Tuning a minibinder against a bacterial GIY-YIG protein

The starting design is a 94-residue minibinder, and its target is a bacterial GIY-YIG domain-containing protein. All structures and binding outcomes here are computer predictions, and none comes from an experiment.

Target: MSYKLNFDKPLEFKPQYFKGLSGVVGIYFIFMKKKKVTYPFRDSKLIYIGMSEKKTNSIASRLSDHYNGKSSNLGLQNYQKITDLMFTYLNFSIIQSIWKYRIEDFESYLLLDFVREFGVYPICNNKTGFPELGEGYEGIVTVDWNYFN

Starting design: MSEERIINVQSINLRDFLEALERLLERVRRSGRPEAEQRAIRDEQFRDTEEYFNYLEEGINENYAAGRIDEAEYRELMRDLEEARRRLERLRRR

Folding the sequences together gives this model.
């Protein structure tokens, strides 16, 4: 049994769309609306994969901090200055019945999958090396990276 | 083909959204700002929220047309959205 994650229409990276994500924990994906990054193996609009594990520092709070330049992520701030950004997200509570580990482990799994597909971490994650996740979880949950084409 | 299930990983609690909007509007009312500025902020919030609800509706329709949700799910989501729109209108008239 495997599960393919389905995301709704991309949302514009704007405060009016963050409001509905108050109290939501999970993974969020920030990408460019019209431009792509040339990663080693494959192009993608995706520039950042972020995580929220606490309802008091929810996806809404994290997105708002990035948007207002309150985070330490200079790459996101600079991309925001030069192009329109979009986002989507995953509500972790929805997948908890099929993902038995922590949300940090899920984040690492997604990053590993991205690195395997594209050759490096998303350009604004500012990371190197391989994510630390056992191969036993590979293929149970899949992201269609074509969503960010 | 092996079994593959599609999981819709997004949900918005529209009640929580509207409660957050109501709290924001209360902060504006108590802010001490000029009344014209308060009115402008309020109008912008309602306009932005209506645009957001329209965007959610488009997404629900697209998912249904693509077979990602069935008719029962579609009706439930549209019912929830209609209730949210009614609550928004009540907030506007207060």
């Amino acid at each position: 049994m495997s599960y393919k994650l389905n995301f709704d229409k991309p949302l514009e990276f704007k405060p009016q769309y963050f409001k509905g994500l108050s109290g939501v924990v999970g993974i969020y994906f920030i990408f460019m609306k019209k431009k792509k990054v040339t990663y080693p193996f494959r192009d993608s609009k995706l520039i950042y994969i972020g995580m929220s594990e606490k309802k008091t520092n929810s996806i809404a709070s994290r997105l708002s901090d990035h948007y207002n330049g309150k985070s330490s992520n200079l790459g996101l701030q600079n991309y925001q200055k030069i192009t329109d950004l979009m986002f989507t997200y995953l509500n972790f509570s929805i997948i908890q019945s099929i993902w038995k580990y922590r949300i940090e482990d899920f984040e690492s799994y997604l990053l590993l999958d991205f690195v395997r597909e594209f050759g490096v971490y998303p350009i604004c994650n500012n990371k190197t090396g391989f994510p630390e996740l056992g191969e036993g979880y590979e293929g149970i949950v899949t992201v269609d990276w074509n969503y960010f084409n | 083909m092996s079994e593959e299930r599609i999981i819709n990983v997004q949900s918005i609690n529209l009640r929580d959204f509207l409660e957050a909007l109501e709290r924001l509007l209360e902060r504006v009312r108590r802010s001490g700002r000029p009344e014209a500025e308060q009115r402008a902020i309020r109008d912008e919030q309602f306009r932005d929220t209506e645009e957001y609800f329209n965007y959610l509706e488009e997404g629900i329709n697209e998912n249904y047309a693509a077979g990602r949700i069935d008719e029962a799910e579609y009706r439930e989501l549209m019912r929830d959205l209609e209730e949210a729109r009614r609550r928004l209108e009540r907030l506007r008239r207060r």

The binder's first strand pairs with the target's through backbone hydrogen bonds to target S2, K4 and N6. The following loop reaches target Y89 and N91, while two binder helices cover the stretch from target K9 to G20. Each mutant is compared with the template, the best design so far, and mutations are always in the binder.

Q: Suppose someone swaps in I7->L. Is that an upgrade for binding?

A: No, the prediction is more of a wash. Isoleucine on this strand touches target Y3 and I94. Leucine keeps those contacts and the backbone pairing and adds target L5 and I95, so either side chain seems to suit this hydrophobic patch. The template keeps I7.

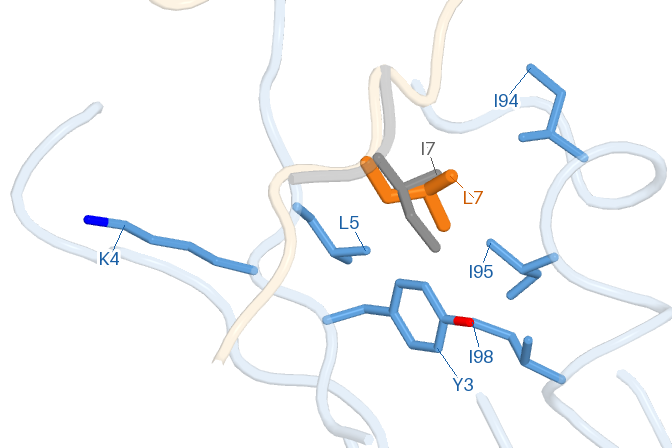
I7->L near target Y3, L5, I94 and I95, with the old side chain gray, the new one orange and target residues blue. Here and below, any dashes link polar atoms that lie close in one sampled model; some don't hold up in repeat predictions, and the text doesn't count them.

Q: What does R68->E do to binding?

A: It weakens predicted binding, so R68 stays. This loop arginine rests against target N6, and with glutamate the binder's placement becomes uncertain. Reversing the charge may be unfavorable near acidic target D8, though that is a guess.

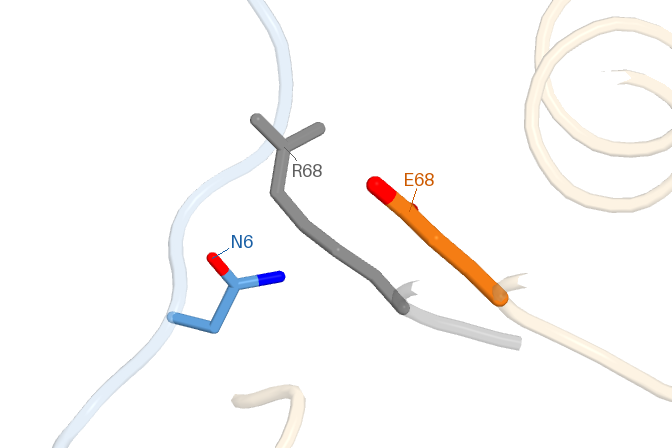
R68->E beside target N6.

Q: In short, what is the expected effect of Q10->G with Y55->H?

A: They are expected to enhance binding and become the new template. In the loop, glutamine touches target F7 and hydrogen-bonds to D8, T88 and Y89, whereas glycine makes just a backbone bond to Y89. On the second helix, histidine stays against target K9 and L11 and moves tyrosine's hydrogen bond from the target's P10 backbone to that of K9.

Binder S11 gains a backbone bond to target N91, while binder E58 and N63 lose their links to target K9 and D8. Glycine may let the loop settle better, but neither mutation can be credited alone.

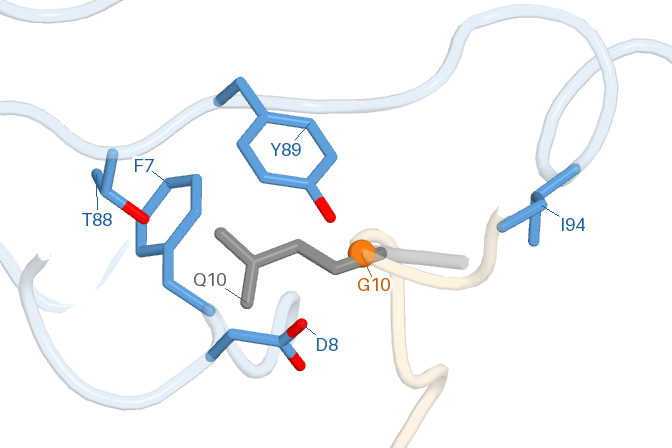
Q10->G near target F7, D8, T88 and Y89.

Q: Would S11->E plus Y52->F be an upgrade?

A: Yes, a predicted upgrade, and both carry forward. Glutamate keeps the loop's backbone bond to target N91 and is long enough to reach I94. On the second helix, phenylalanine retains only target G20 of tyrosine's neighbors L11, Y17 and G20. Binder D48 now touches target K19 and binder E58 regains its salt bridge to target K9, while binder I12 leaves target G20. Either mutation could be responsible.

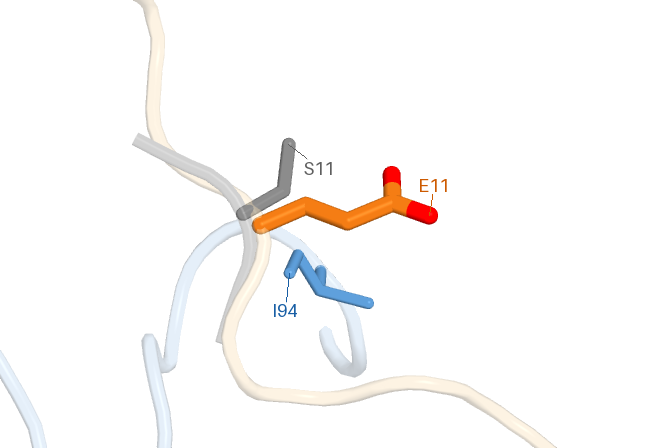
S11->E beside target I94.

Q: What does V9->F do to binding?

A: It sharply weakens predicted binding and is dropped. Valine, just past the binder's strand, nestles among target L5, F7 and L90, with backbone bonds to N6 and N91. The mutant cannot be placed reliably, probably because the ring is too big for that space.

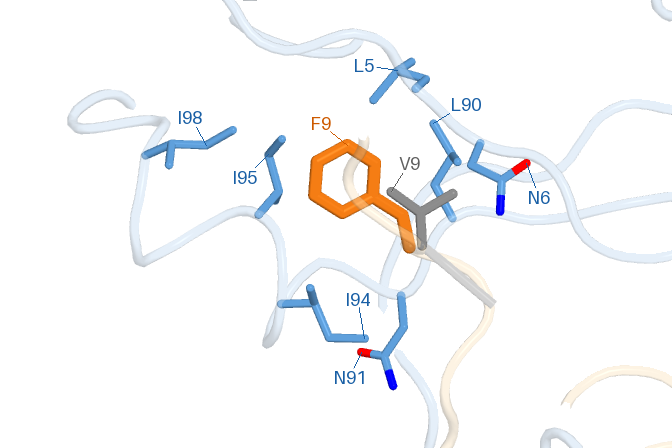
V9->F among target L5, N6, L90 and N91.

Q: What is the expected effect of R5->Y with D48->E?

A: They are expected to diminish binding greatly, and neither is kept. Tyrosine preserves the strand pairing and the contacts with target M1 and Y3. On the second helix, glutamate still touches target Q16 and forms a salt bridge to K19, but loses aspartate's close packing with that lysine. Binder E58 also loses its bridge to target K9. These modest shifts don't explain so large a drop.

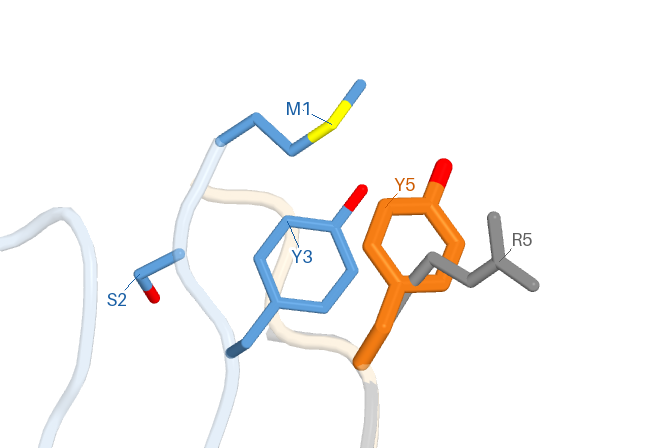
R5->Y beside target M1, S2 and Y3.

Q: Suppose N8->Q and R68->N go in together. Is that an upgrade?

A: No, a big predicted downgrade, and the template stands. Strand residue N8 hydrogen-bonds to target N6, which binder R68 only grazes. The mutant has no dependable placement. A longer amide may spoil that bond, but losing the arginine could matter too.

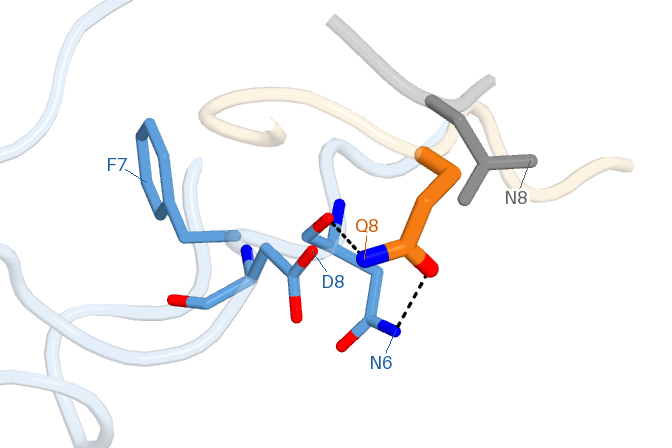
N8->Q near target N6, F7 and D8.

Q: What does V9->L do to binding?

A: It weakens predicted binding severely, so valine stays. Leucine is also hydrophobic and only one carbon larger, yet the model can no longer seat the binder with confidence. As with phenylalanine, the space among target L5, F7 and L90 appears too tight.

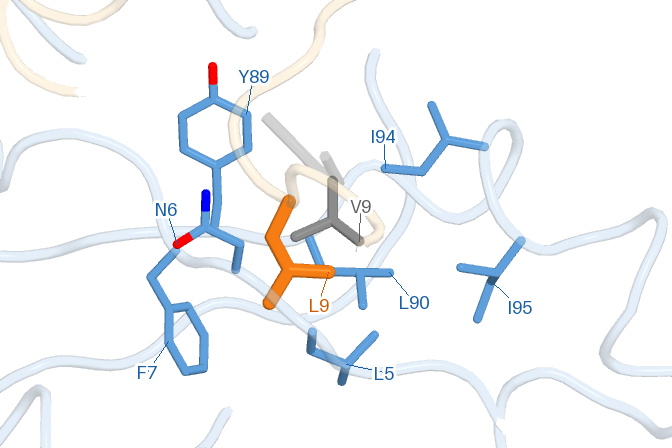
V9->L among target L5, F7 and L90.

Q: What should we expect from I7->W with I12->V?

A: Expect much diminished binding, and both are discarded. In this template, binder I7 meets target Y3, L5, I94 and I95, and binder I12 leans on target Y89 from the loop. The mutant's position is unresolved. Tryptophan may overfill a patch that accepts leucine, though the shorter valine could share the blame.

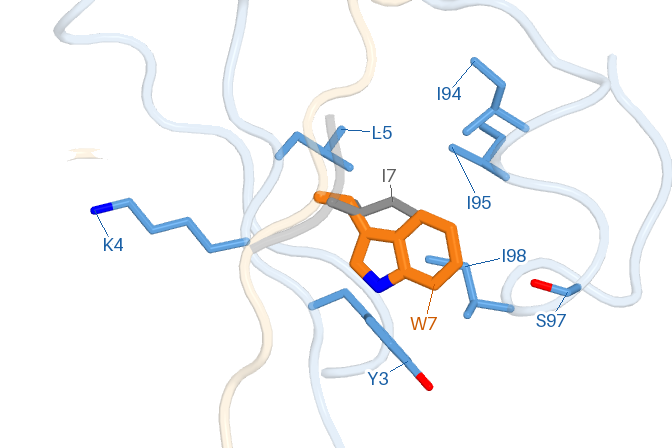
I7->W near target Y3, L5, I94 and I95.

Q: Would R68->K be an upgrade?

A: No, it is computed to be a wash, and arginine remains. Lysine turns a glancing contact with target N6 into packing and a hydrogen bond. Set beside the glutamate result, this suggests that positive charge matters more here than the exact contact.

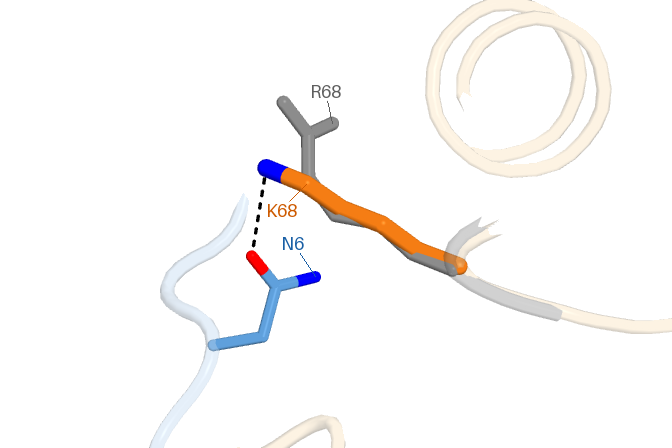
R68->K beside target N6.

Q: What does L56->R do to binding?

A: Nothing notable, as predicted binding holds steady and the template is unchanged. Leucine on the second helix only brushes target D8, while arginine forms a salt bridge with it. That pairing may do little more than repay the cost of pulling two charges away from water.

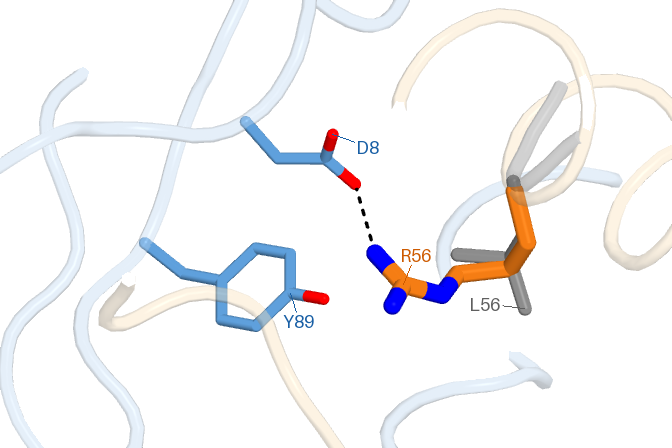
L56->R near target D8 and Y89.

Q: What is the expected effect of E62->M?

A: It is expected to diminish binding, so E62 stays. This glutamate on the second helix forms a salt bridge with target K9. Methionine merely lies against the lysine, and binder Q45 loses touch with target K19. A negative charge probably suits this spot better than a greasy chain.

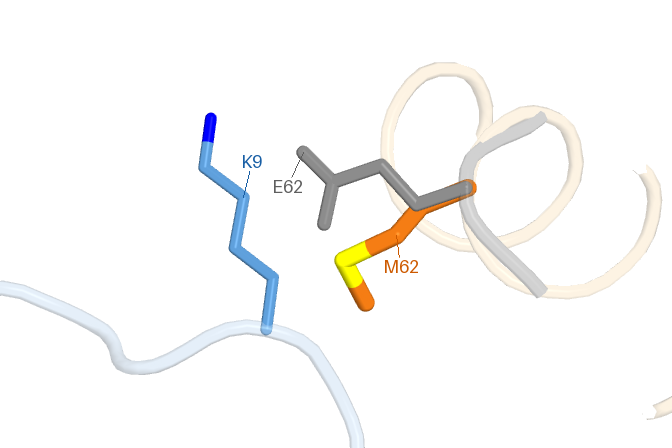
E62->M beside target K9.

Q: Suppose someone tries A20->I. Is that an upgrade?

A: Yes, a modelled upgrade, and it joins the template. Alanine on the first helix makes no lasting contact, while isoleucine reaches target S22, plausibly filling a gap. Binder E62 loses its salt bridge to target K9, so that particular bond seems dispensable.

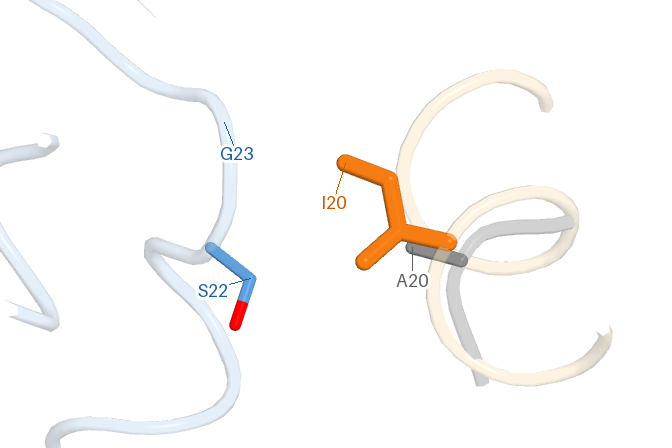
A20->I near target S22 and G23.

Q: What does E51->L do to binding?

A: It strengthens predicted binding and carries forward. Glutamate on the second helix touches and hydrogen-bonds to target Y17. Leucine gives up the bond but lies against both target Q16 and Y17. The ring and its neighbor seem better served by a nonpolar cover than by a charge.

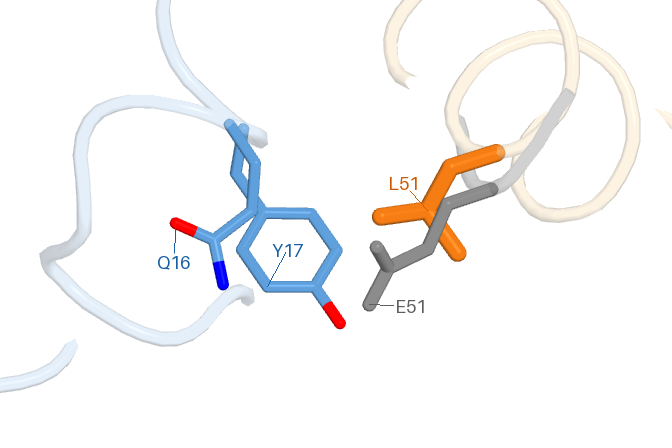
E51->L beside target Q16 and Y17.

Q: What is the expected effect of R5->P?

A: It is expected to have no real effect, so R5 stays. Proline still touches target M1 and Y3 and pairs with K4. Lacking a backbone NH, it loses the bond to target S2, and binder R68 slips off target N6. This end of the strand apparently tolerates some fraying.

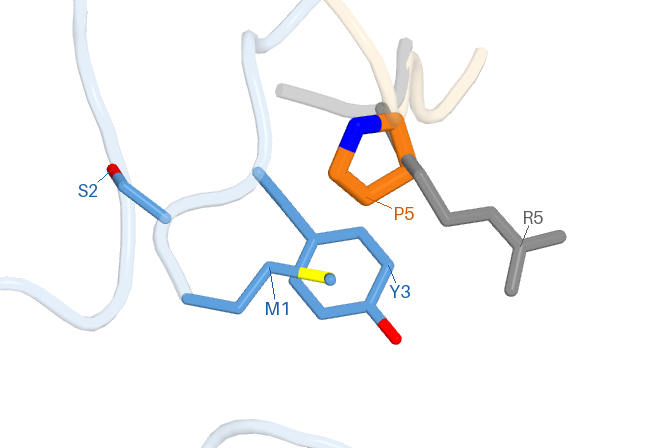
R5->P near target M1, S2 and Y3.

The best design overall carries Q10->G, S11->E, A20->I, E51->L, Y52->F and Y55->H. It is predicted to bind far better than the start, with a confidently modelled interface.

Final design: MSEERIINVGEINLRDFLEILERLLERVRRSGRPEAEQRAIRDEQFRDTELFFNHLEEGINENYAAGRIDEAEYRELMRDLEEARRRLERLRRR

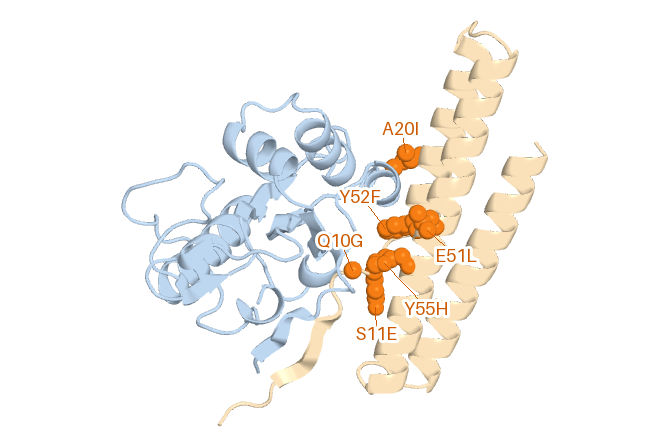
The final complex, with the target pale blue, the binder pale orange and side chains that differ from the start as orange spheres.

The predictions favor a binder that pairs with the target's first strand and fits modest hydrophobic side chains beside it: isoleucine or leucine at binder position 7, against target L5, I94 and I95, and valine at 9, among target L5, F7 and L90. On the helices they favor isoleucine at 20 by target S22 and leucine at 51 over target Q16 and Y17. G10 with H55, and E11 with F52, are supported only as pairs.

Around that core, they favor keeping binder E62 near target K9 and a positive residue at 68 near target N6. Binder R5, N8, I12 and D48 are also safest retained, though setbacks there come only from double mutants. The things to avoid are extra bulk at 9 and probably at 7, glutamate at 68, methionine at 62, and assuming that one more hydrogen bond or salt bridge will improve predicted binding.